# Mutations in a nanobody designed against a Flavobacteriaceae peptidoglycan DD-metalloendopeptidase family protein

Target sequence (possibly a single domain of the protein): MLANFEQNKGSLPWPVSGIITRKYGIQPHPTFSGIKINSPGLHIVTKAKTDAKSIFNGKILALQSHSGGKKSVLIQHGSYISSYNNLESVYVKKGDIIKTGDKVGKVFTDKISGKTTLLFILSKNINRLNPAKWIRTN

Starting nanobody, numbered sequentially along the chain: QVQLVESGGGLVQAGGSLRLSCAASGSISIVFFEGWYRQAPGKQRELVAAIGILGKIQYADSVKGRFTLSRDNAKNTVYLQMNSLKPEDTAVYYCNVESIGGYWGQGTQVTVSS

This is the structural model for those sequences.
Amino acid sequence: MLANFEQNKGSLPWPVSGIITRKYGIQPHPTFSGIKINSPGLHIVTKAKTDAKSIFNGKILALQSHSGGKKSVLIQHGSYISSYNNLESVYVKKGDIIKTGDKVGKVFTDKISGKTTLLFILSKNINRLNPAKWIRTN
Amino acid sequence: QVQLVESGGGLVQAGGSLRLSCAASGSISIVFFEGWYRQAPGKQRELVAAIGILGKIQYADSVKGRFTLSRDNAKNTVYLQMNSLKPEDTAVYYCNVESIGGYWGQGTQVTVSS
Repeated sequence: MLANFEQNKGSLPWPVSGIITRKYGIQPHPTFSGIKINSPGLHIVTKAKTDAKSIFNGKILALQSHSGGKKSVLIQHGSYISSYNNLESVYVKKGDIIKTGDKVGKVFTDKISGKTTLLFILSKNINRLNPAKWIRTN
Repeated sequence: QVQLVESGGGLVQAGGSLRLSCAASGSISIVFFEGWYRQAPGKQRELVAAIGILGKIQYADSVKGRFTLSRDNAKNTVYLQMNSLKPEDTAVYYCNVESIGGYWGQGTQVTVSS
């Protein structure tokens, strides 16, 4: 693990073990032909009751609660921000210092689909980034 | 659920000033960045100015020193002060807010006559 975030491009750990079911950016809708979607990050399907973990050392920038019991955590890594969305509970508070691999929160399991999916978003300043280019290849 | 309402556009002579406002109606969760883009007829939409969640502002080179982006958190409003306007600044200006999803205003026309 190199000292700054940018030097670790392509080598960062995954926030959860799982399968990418939605890629970053504009892509065909998986079900409805002729429709396109624009994903702000990755959808990673994982096992129920799985904890999302920080991809790098940082500071908890913000927490948010949404309808349906869903929560989001934002972690600042210098000029980069990683966002861990679709959590059912969180282990952190705003201002906490966090290390690579530390638990951030438990991923929400959708009651209807039964799927446990993390929405993972990465940005630098005003630019969204494709997280798949930053996390290690499997 | 969220609507962005731009105001402040219009017709102005070269060298003049305009102030654009973008007010959000509704609740936006976490804002990653917000600002202004513009599009002249037959051209691609381009960034004018935007501010990220950490407070850093980026300007297009063509407007640097003439335009100033600011935010009033109490009013949930983003402003673009446009000074020393030139005919090439003529365009439709769009407010953009990037949260988990992206939101765009309908656009406001700015026309700079020579």

All structures were modelled, and the effect of each mutation on binding was computed rather than measured.

Round 1. Leu54Trp, in CDR2 of the nanobody, had a strongly negative predicted effect. Leu54 had rested against target residues Leu61, Gln76, Ser79 and Ile81, whereas the tryptophan variant could not be placed on the target with confidence. The indole ring is much larger than a leucine side chain and may not have fitted the same space. The starting design remained the parent sequence, the best design so far and the basis for the next mutation.

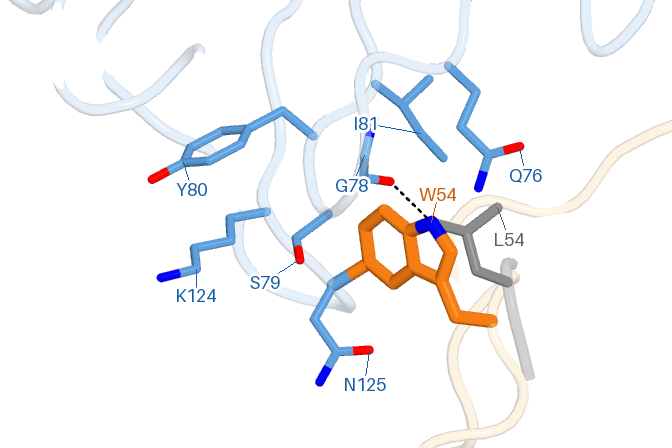
Leu54Trp near target Gln76, Ser79 and Ile81, with the old side chain in gray, the new one in orange and target residues in blue. Here and below, any dashes link polar atoms that lie close in one sampled model; the discussion ignores those that don't recur across predictions.

Round 2. Predicted affinity decreased sharply with Ile53Phe, also in CDR2. The isoleucine had lain against Leu61 and Ile81, two aliphatic residues on the target's strands, and no reliable binding mode was found after its replacement. Phenylalanine is also hydrophobic, so the difficulty probably lay in the size and flat shape of its ring. The mutation was discarded.

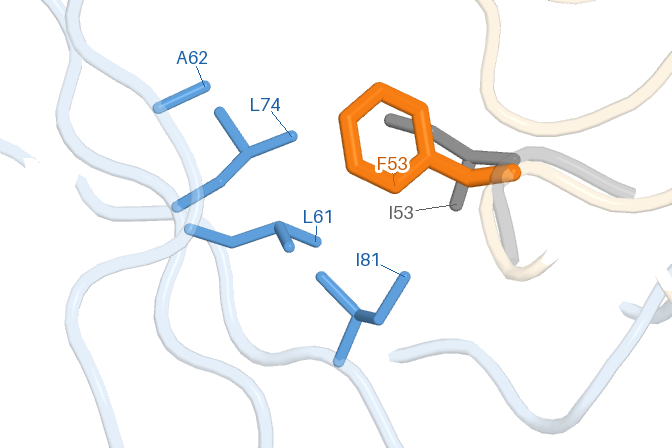
Ile53Phe beside target Leu61, Ala62, Leu74 and Ile81.

Round 3. With Leu54Asn, the modelled interaction became much weaker. No dependable model of the complex emerged to compare with the leucine's contacts to target Leu61, Gln76, Ser79 and Ile81. Asparagine resembles leucine in outline but ends in a polar amide, which would be a poor partner for the two hydrophobic members of that group. Similar size alone was apparently insufficient, and Leu54 was retained.

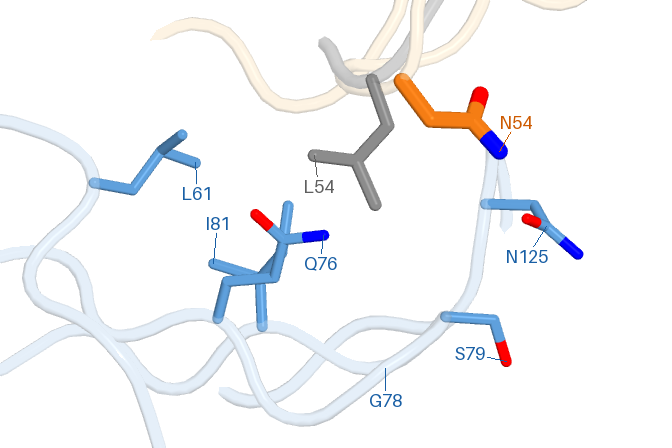
Leu54Asn, overlaid on the parent's pose, near target Leu61, Gln76, Ser79 and Ile81.

Round 4. Phe33Asp, in CDR1, was predicted to be very harmful. Phe33 had contacted Ile126 and Arg128 in a loop of the target, and the position of the aspartate variant on the target was uncertain. A carboxylate can in principle pair with arginine, but the nanobody's Glu98 already formed a salt bridge with Arg128. The mutation probably gave up a broad nonpolar surface for a charge that offered little in return, and it was not kept.

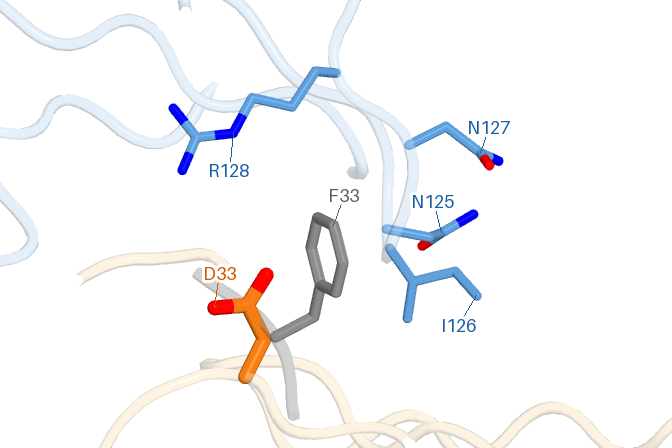
Phe33Asp, overlaid on the parent's pose, beside the target loop from Asn125 to Arg128.

Round 5. The CDR2 mutation Ala50Phe caused a large decrease in predicted affinity. The alanine had touched target Ile126, as had the nanobody's Phe33, Leu47 and Gln58, but the variant gave no credible complex. With these side chains already gathered around Ile126, there was plausibly room for a methyl group and not for an aromatic ring. The parent sequence was unchanged.

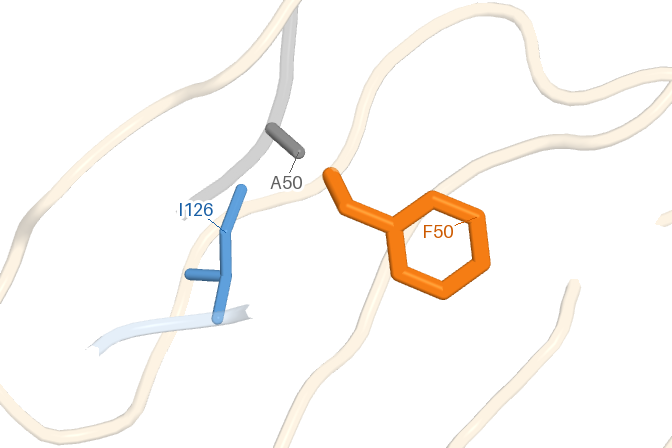
Ala50Phe next to target Ile126.

Round 6. Gly52Ala, in CDR2, made the modelled interaction stronger. The glycine had only grazed target Asn125 and Ile126, whereas the alanine sat against Asn125, and the nanobody's Phe33 gained a contact with target Asn127. The added methyl group may have filled a small gap beside this loop. Alanine also restricts the backbone more than glycine does, which could have steadied CDR2. This variant became the parent sequence.

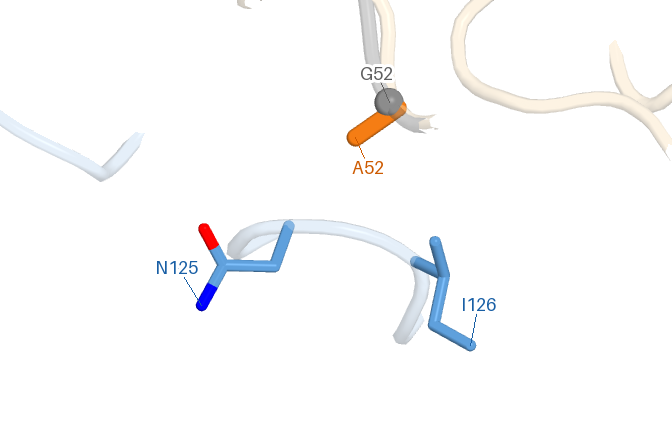
Gly52Ala beside target Asn125 and Ile126.

Round 7. The predicted effect of Ile53Glu was strongly negative. In the new parent sequence, the CDR2 isoleucine leaned on target Leu61, and with glutamate in its place the complex could not be modelled reliably. A carboxylate is costly to remove from water, and a leucine side chain offers it neither a countercharge nor a hydrogen bond. Together with round 2, this suggested that the site needed a nonpolar side chain of a particular shape. Ile53 was kept.

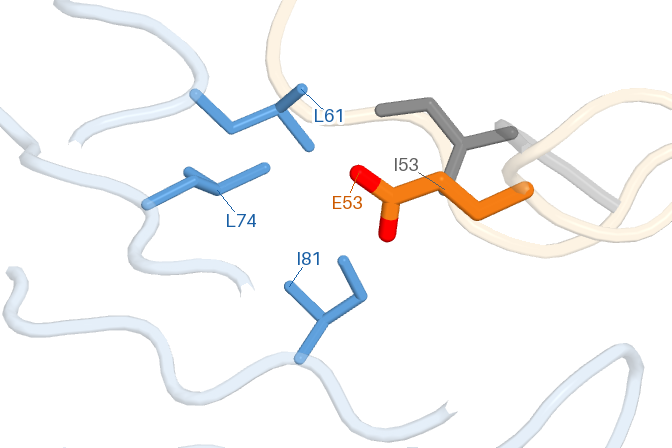
Ile53Glu, overlaid on the parent's pose, near target Leu61, Leu74 and Ile81.

Round 8. Leu54Ile weakened the modelled interaction greatly. The CDR2 leucine had been in contact with target Leu61, Gln76 and Ile81, but its isomer yielded no trustworthy arrangement of the two proteins. Isoleucine has the same volume and similar hydrophobicity, yet it branches closer to the backbone, which changes both its reach and the loop conformations it prefers. Taken with the tryptophan and asparagine results, this implied a close requirement for leucine's shape as well as its nonpolar character. The mutation was rejected.

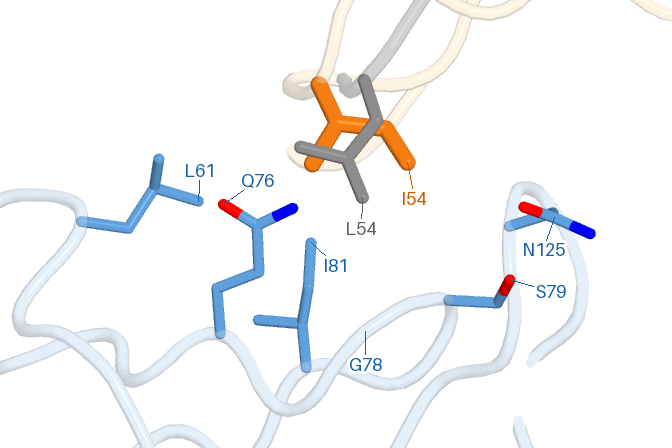
Leu54Ile near target Leu61, Gln76, Ser79 and Ile81.

Round 9. Ile51Thr, in CDR2, lowered predicted affinity substantially. Ile51 had made only marginal contact with target Ile126, so the interface contacts did not explain why the variant lacked a well-defined binding mode. This residue commonly points into the body of a nanobody, and a smaller, more polar side chain may have given less support to the loop carrying Ile53 and Leu54. The parent sequence kept its isoleucine.

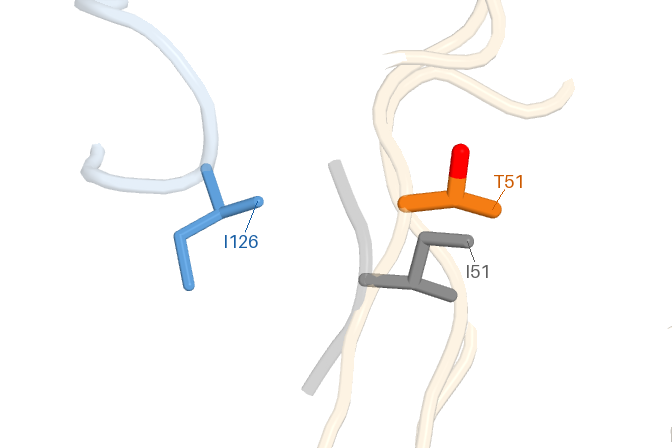
Ile51Thr and target Ile126.

Round 10. Gly101Tyr, in CDR3, produced a large increase in predicted affinity. The glycine had merely brushed target Arg128, whereas the tyrosine reached Pro40 in another target loop. Elsewhere, the nanobody's Ile100 gained a contact with target Ile121, and the backbone of its Ile28 formed a hydrogen bond with target Gln64. Aromatic rings associate favorably with proline, so the benefit probably came partly from this added surface and partly from a wider adjustment of the fit. The mutation was carried forward alongside Gly52Ala.

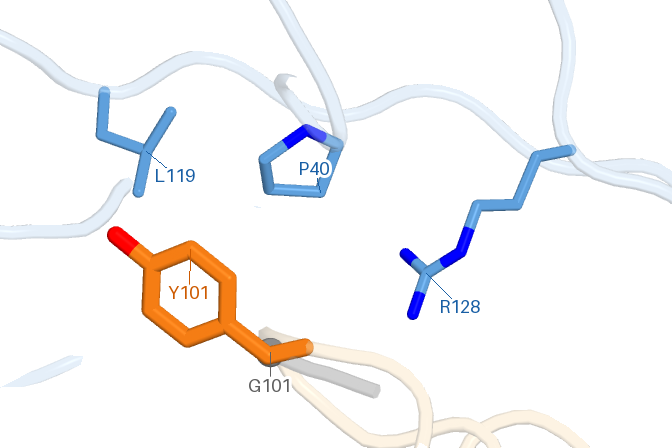
Gly101Tyr with target Pro40, Leu119 and Arg128.

Round 11. Ile51Thr, now introduced into the parent sequence containing Tyr101, was predicted to be very harmful. As before, the CDR2 isoleucine had scarcely met target Ile126, and the threonine variant had no convincing placement on the target. The improvement in CDR3 did not rescue it, a result consistent with a structural role for Ile51 within the nanobody. The mutation was again discarded.

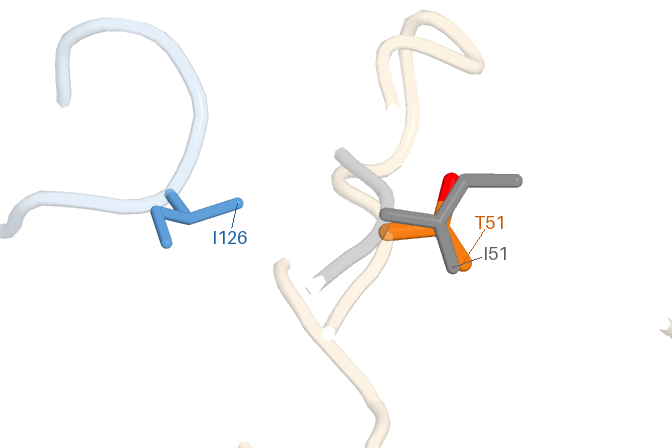
Ile51Thr in the Tyr101 background, with target Ile126.

Round 12. Predicted affinity increased with Phe32Leu, in CDR1. The phenylalanine had contacted target Leu74, Ile81, Ser83 and Ile121, while the leucine kept only the contact with Ile81. The contacts therefore did not account for the gain. One possibility is that the ring had been slightly crowded against the target's strands and that a smaller, more flexible hydrophobic side chain sat more comfortably. The mutation joined Gly52Ala and Gly101Tyr in the parent sequence.

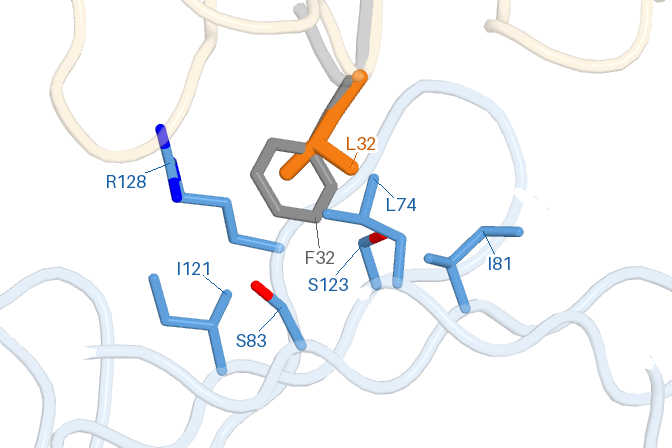
Phe32Leu among target Leu74, Ile81, Ser83 and Ile121.

Round 13. Gly102Ser, in CDR3, was predicted to be harmless but brought no clear benefit. Both glycine and serine lay at the fringe of the interface, hardly reaching target Arg128. The neighboring Tyr101 gained a backbone hydrogen bond to that arginine, without an appreciable overall effect. An exposed hydrogen bond often adds little because it replaces one to water, which may have been the case here. Gly102 was retained.

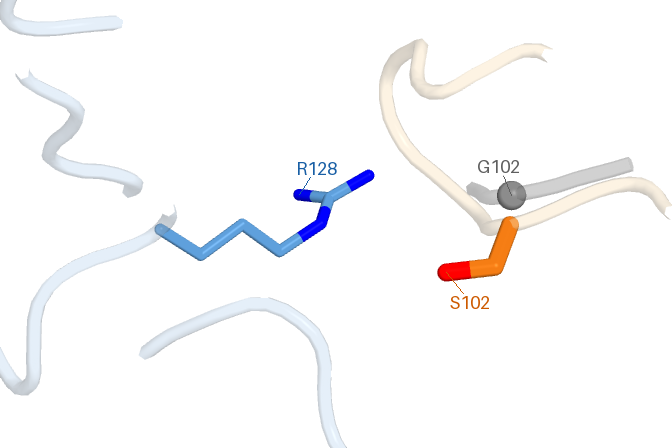
Gly102Ser near target Arg128.

Round 14. The predicted effect of Ile28Val, in CDR1, was neutral. Valine made the same backbone hydrogen bond to target Gln64 as isoleucine had. Because this contact ran through the main chain, shortening the side chain by one carbon while preserving its branching probably made little difference to the target. The parent sequence stayed as it was.

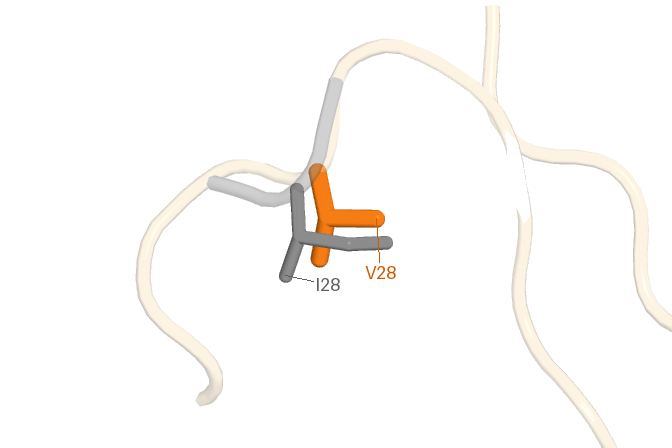
Ile28Val, with no target residue close enough to be drawn.

Round 15. Ile30Leu, also in CDR1, left predicted affinity about the same. The isoleucine had contacted target Ala62 and Gln64 and formed a backbone hydrogen bond with the latter. The leucine lost that bond and the Ala62 contact but stayed against Gln64 and reached target Leu74, while the nanobody's Ser29 also came to touch Gln64. These gains and losses appeared to balance, so the exchange of isomers was tolerated far better here than at position 54. The mutation was not adopted.

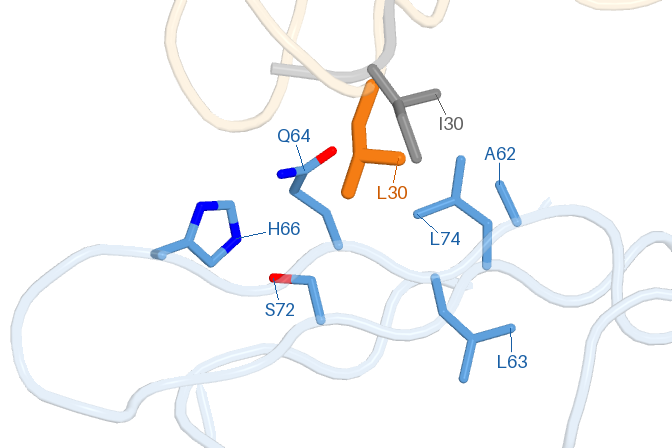
Ile30Leu near target Ala62, Gln64 and Leu74.

Round 16. The modelled interaction was far weaker with Ile53Asp. The CDR2 isoleucine had rested on target Leu61 and Ile81, and no reliable complex was obtained with aspartate. Like glutamate in round 7, it would have brought a charge to a hydrophobic surface, and its shorter side chain did not relieve the problem. Since phenylalanine had also fared badly, the site seemed to favor a compact aliphatic residue, and Ile53 remained.

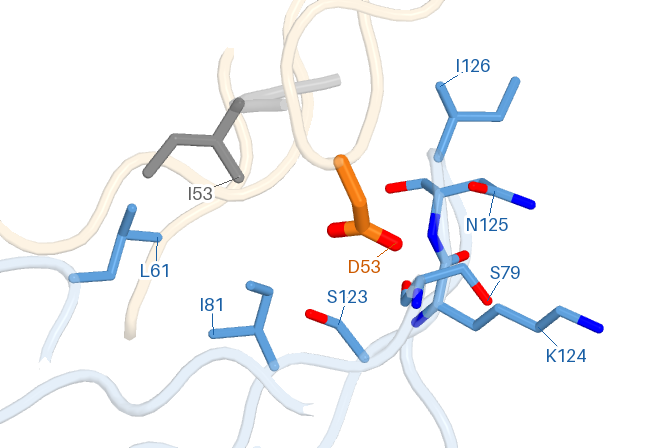
Ile53Asp, overlaid on the parent's pose, near target Leu61, Ile81 and Asn125.

Round 17. Ser99Pro, in CDR3, decreased predicted affinity. Proline preserved the serine's backbone hydrogen bond to target Arg128, but the adjacent Ile100 lost its contact with target Ile121. The proline ring constrains the main chain and may have shifted the loop enough to draw Ile100 away from that hydrophobic partner. Ser99 was kept.

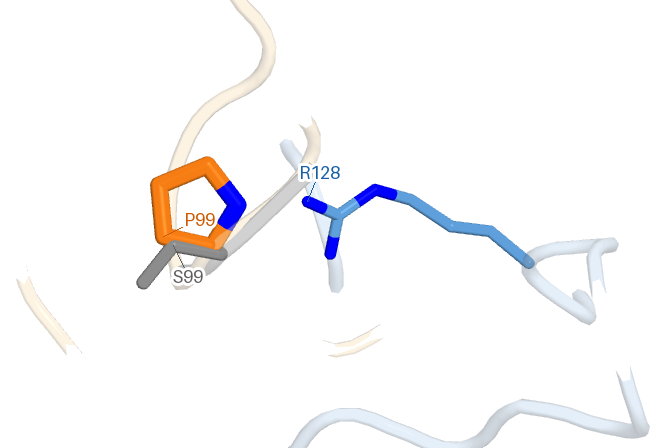
Ser99Pro beside target Arg128.

Round 18. Lys56Leu, in CDR2, made no appreciable difference to the modelled interaction. The lysine had only skimmed target Asn125, whereas the leucine lay against it. A hydrophobic side chain probably had little to gain from a polar residue at the edge of the site, and the lysine's charge did not appear to be needed. The mutation was not carried forward.

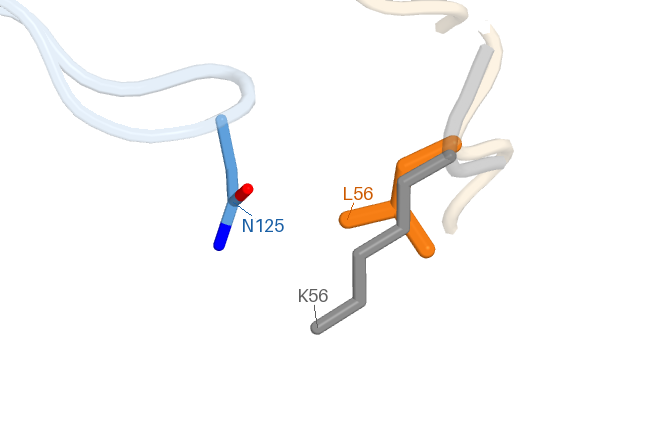
Lys56Leu next to target Asn125.

The best design overall was the parent sequence established in round 12, which carried Phe32Leu, Gly52Ala and Gly101Tyr. Its interface was modelled with confidence, and its predicted affinity was much higher than that of the starting nanobody.

Final nanobody sequence: QVQLVESGGGLVQAGGSLRLSCAASGSISIVLFEGWYRQAPGKQRELVAAIAILGKIQYADSVKGRFTLSRDNAKNTVYLQMNSLKPEDTAVYYCNVESIYGYWGQGTQVTVSS

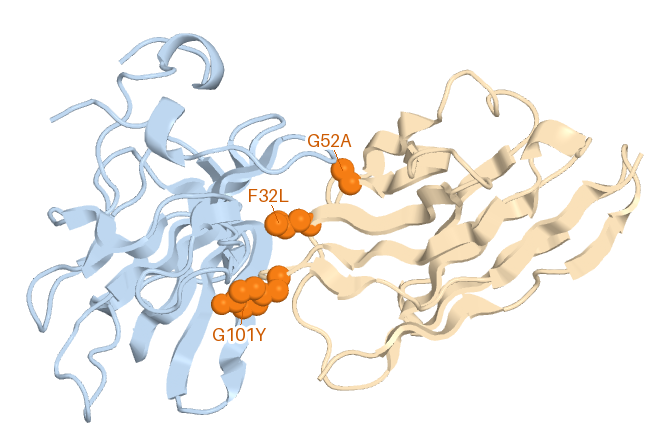
The final complex, with the target in pale blue, the nanobody in pale orange and the side chains that differ from the start as orange spheres.

The predictions favored a binder that covered the hydrophobic face of the target's strands with closely fitting aliphatic side chains. Nanobody Ile53 and Leu54 met target Leu61 and Ile81 and tolerated none of the replacements tried. At position 32, also against Ile81, leucine was preferred to phenylalanine.

The target loop from Asn125 to Arg128 was best matched by the nanobody's aromatic Phe33 and by small residues at positions 50 and 52, with alanine preferred to glycine at 52. Nanobody Leu47 and Gln58 also bordered target Ile126, while target Arg128 formed a salt bridge with Glu98 and hydrogen bonds with the backbone of Ser99 and Ile100. Of these residues, Leu47, Gln58, Glu98 and Ile100 were not tested by mutation. The largest predicted gain came from tyrosine at position 101, which reached target Pro40 and was accompanied by contact between Ile100 and target Ile121. Near target Gln64, nanobody positions 28 and 30 supplied backbone hydrogen bonds and accepted conservative changes, and peripheral positions 56 and 102 were similarly indifferent to the substitutions tried.

The predictions argued against acidic residues at nanobody positions 33 and 53, bulky rings at 50, 53 and 54, asparagine or even isoleucine at 54, threonine at 51, and proline at 99. They favored leaving the snug hydrophobic contacts of CDR2 intact and adding surface where a glycine had left part of the target within reach but uncovered.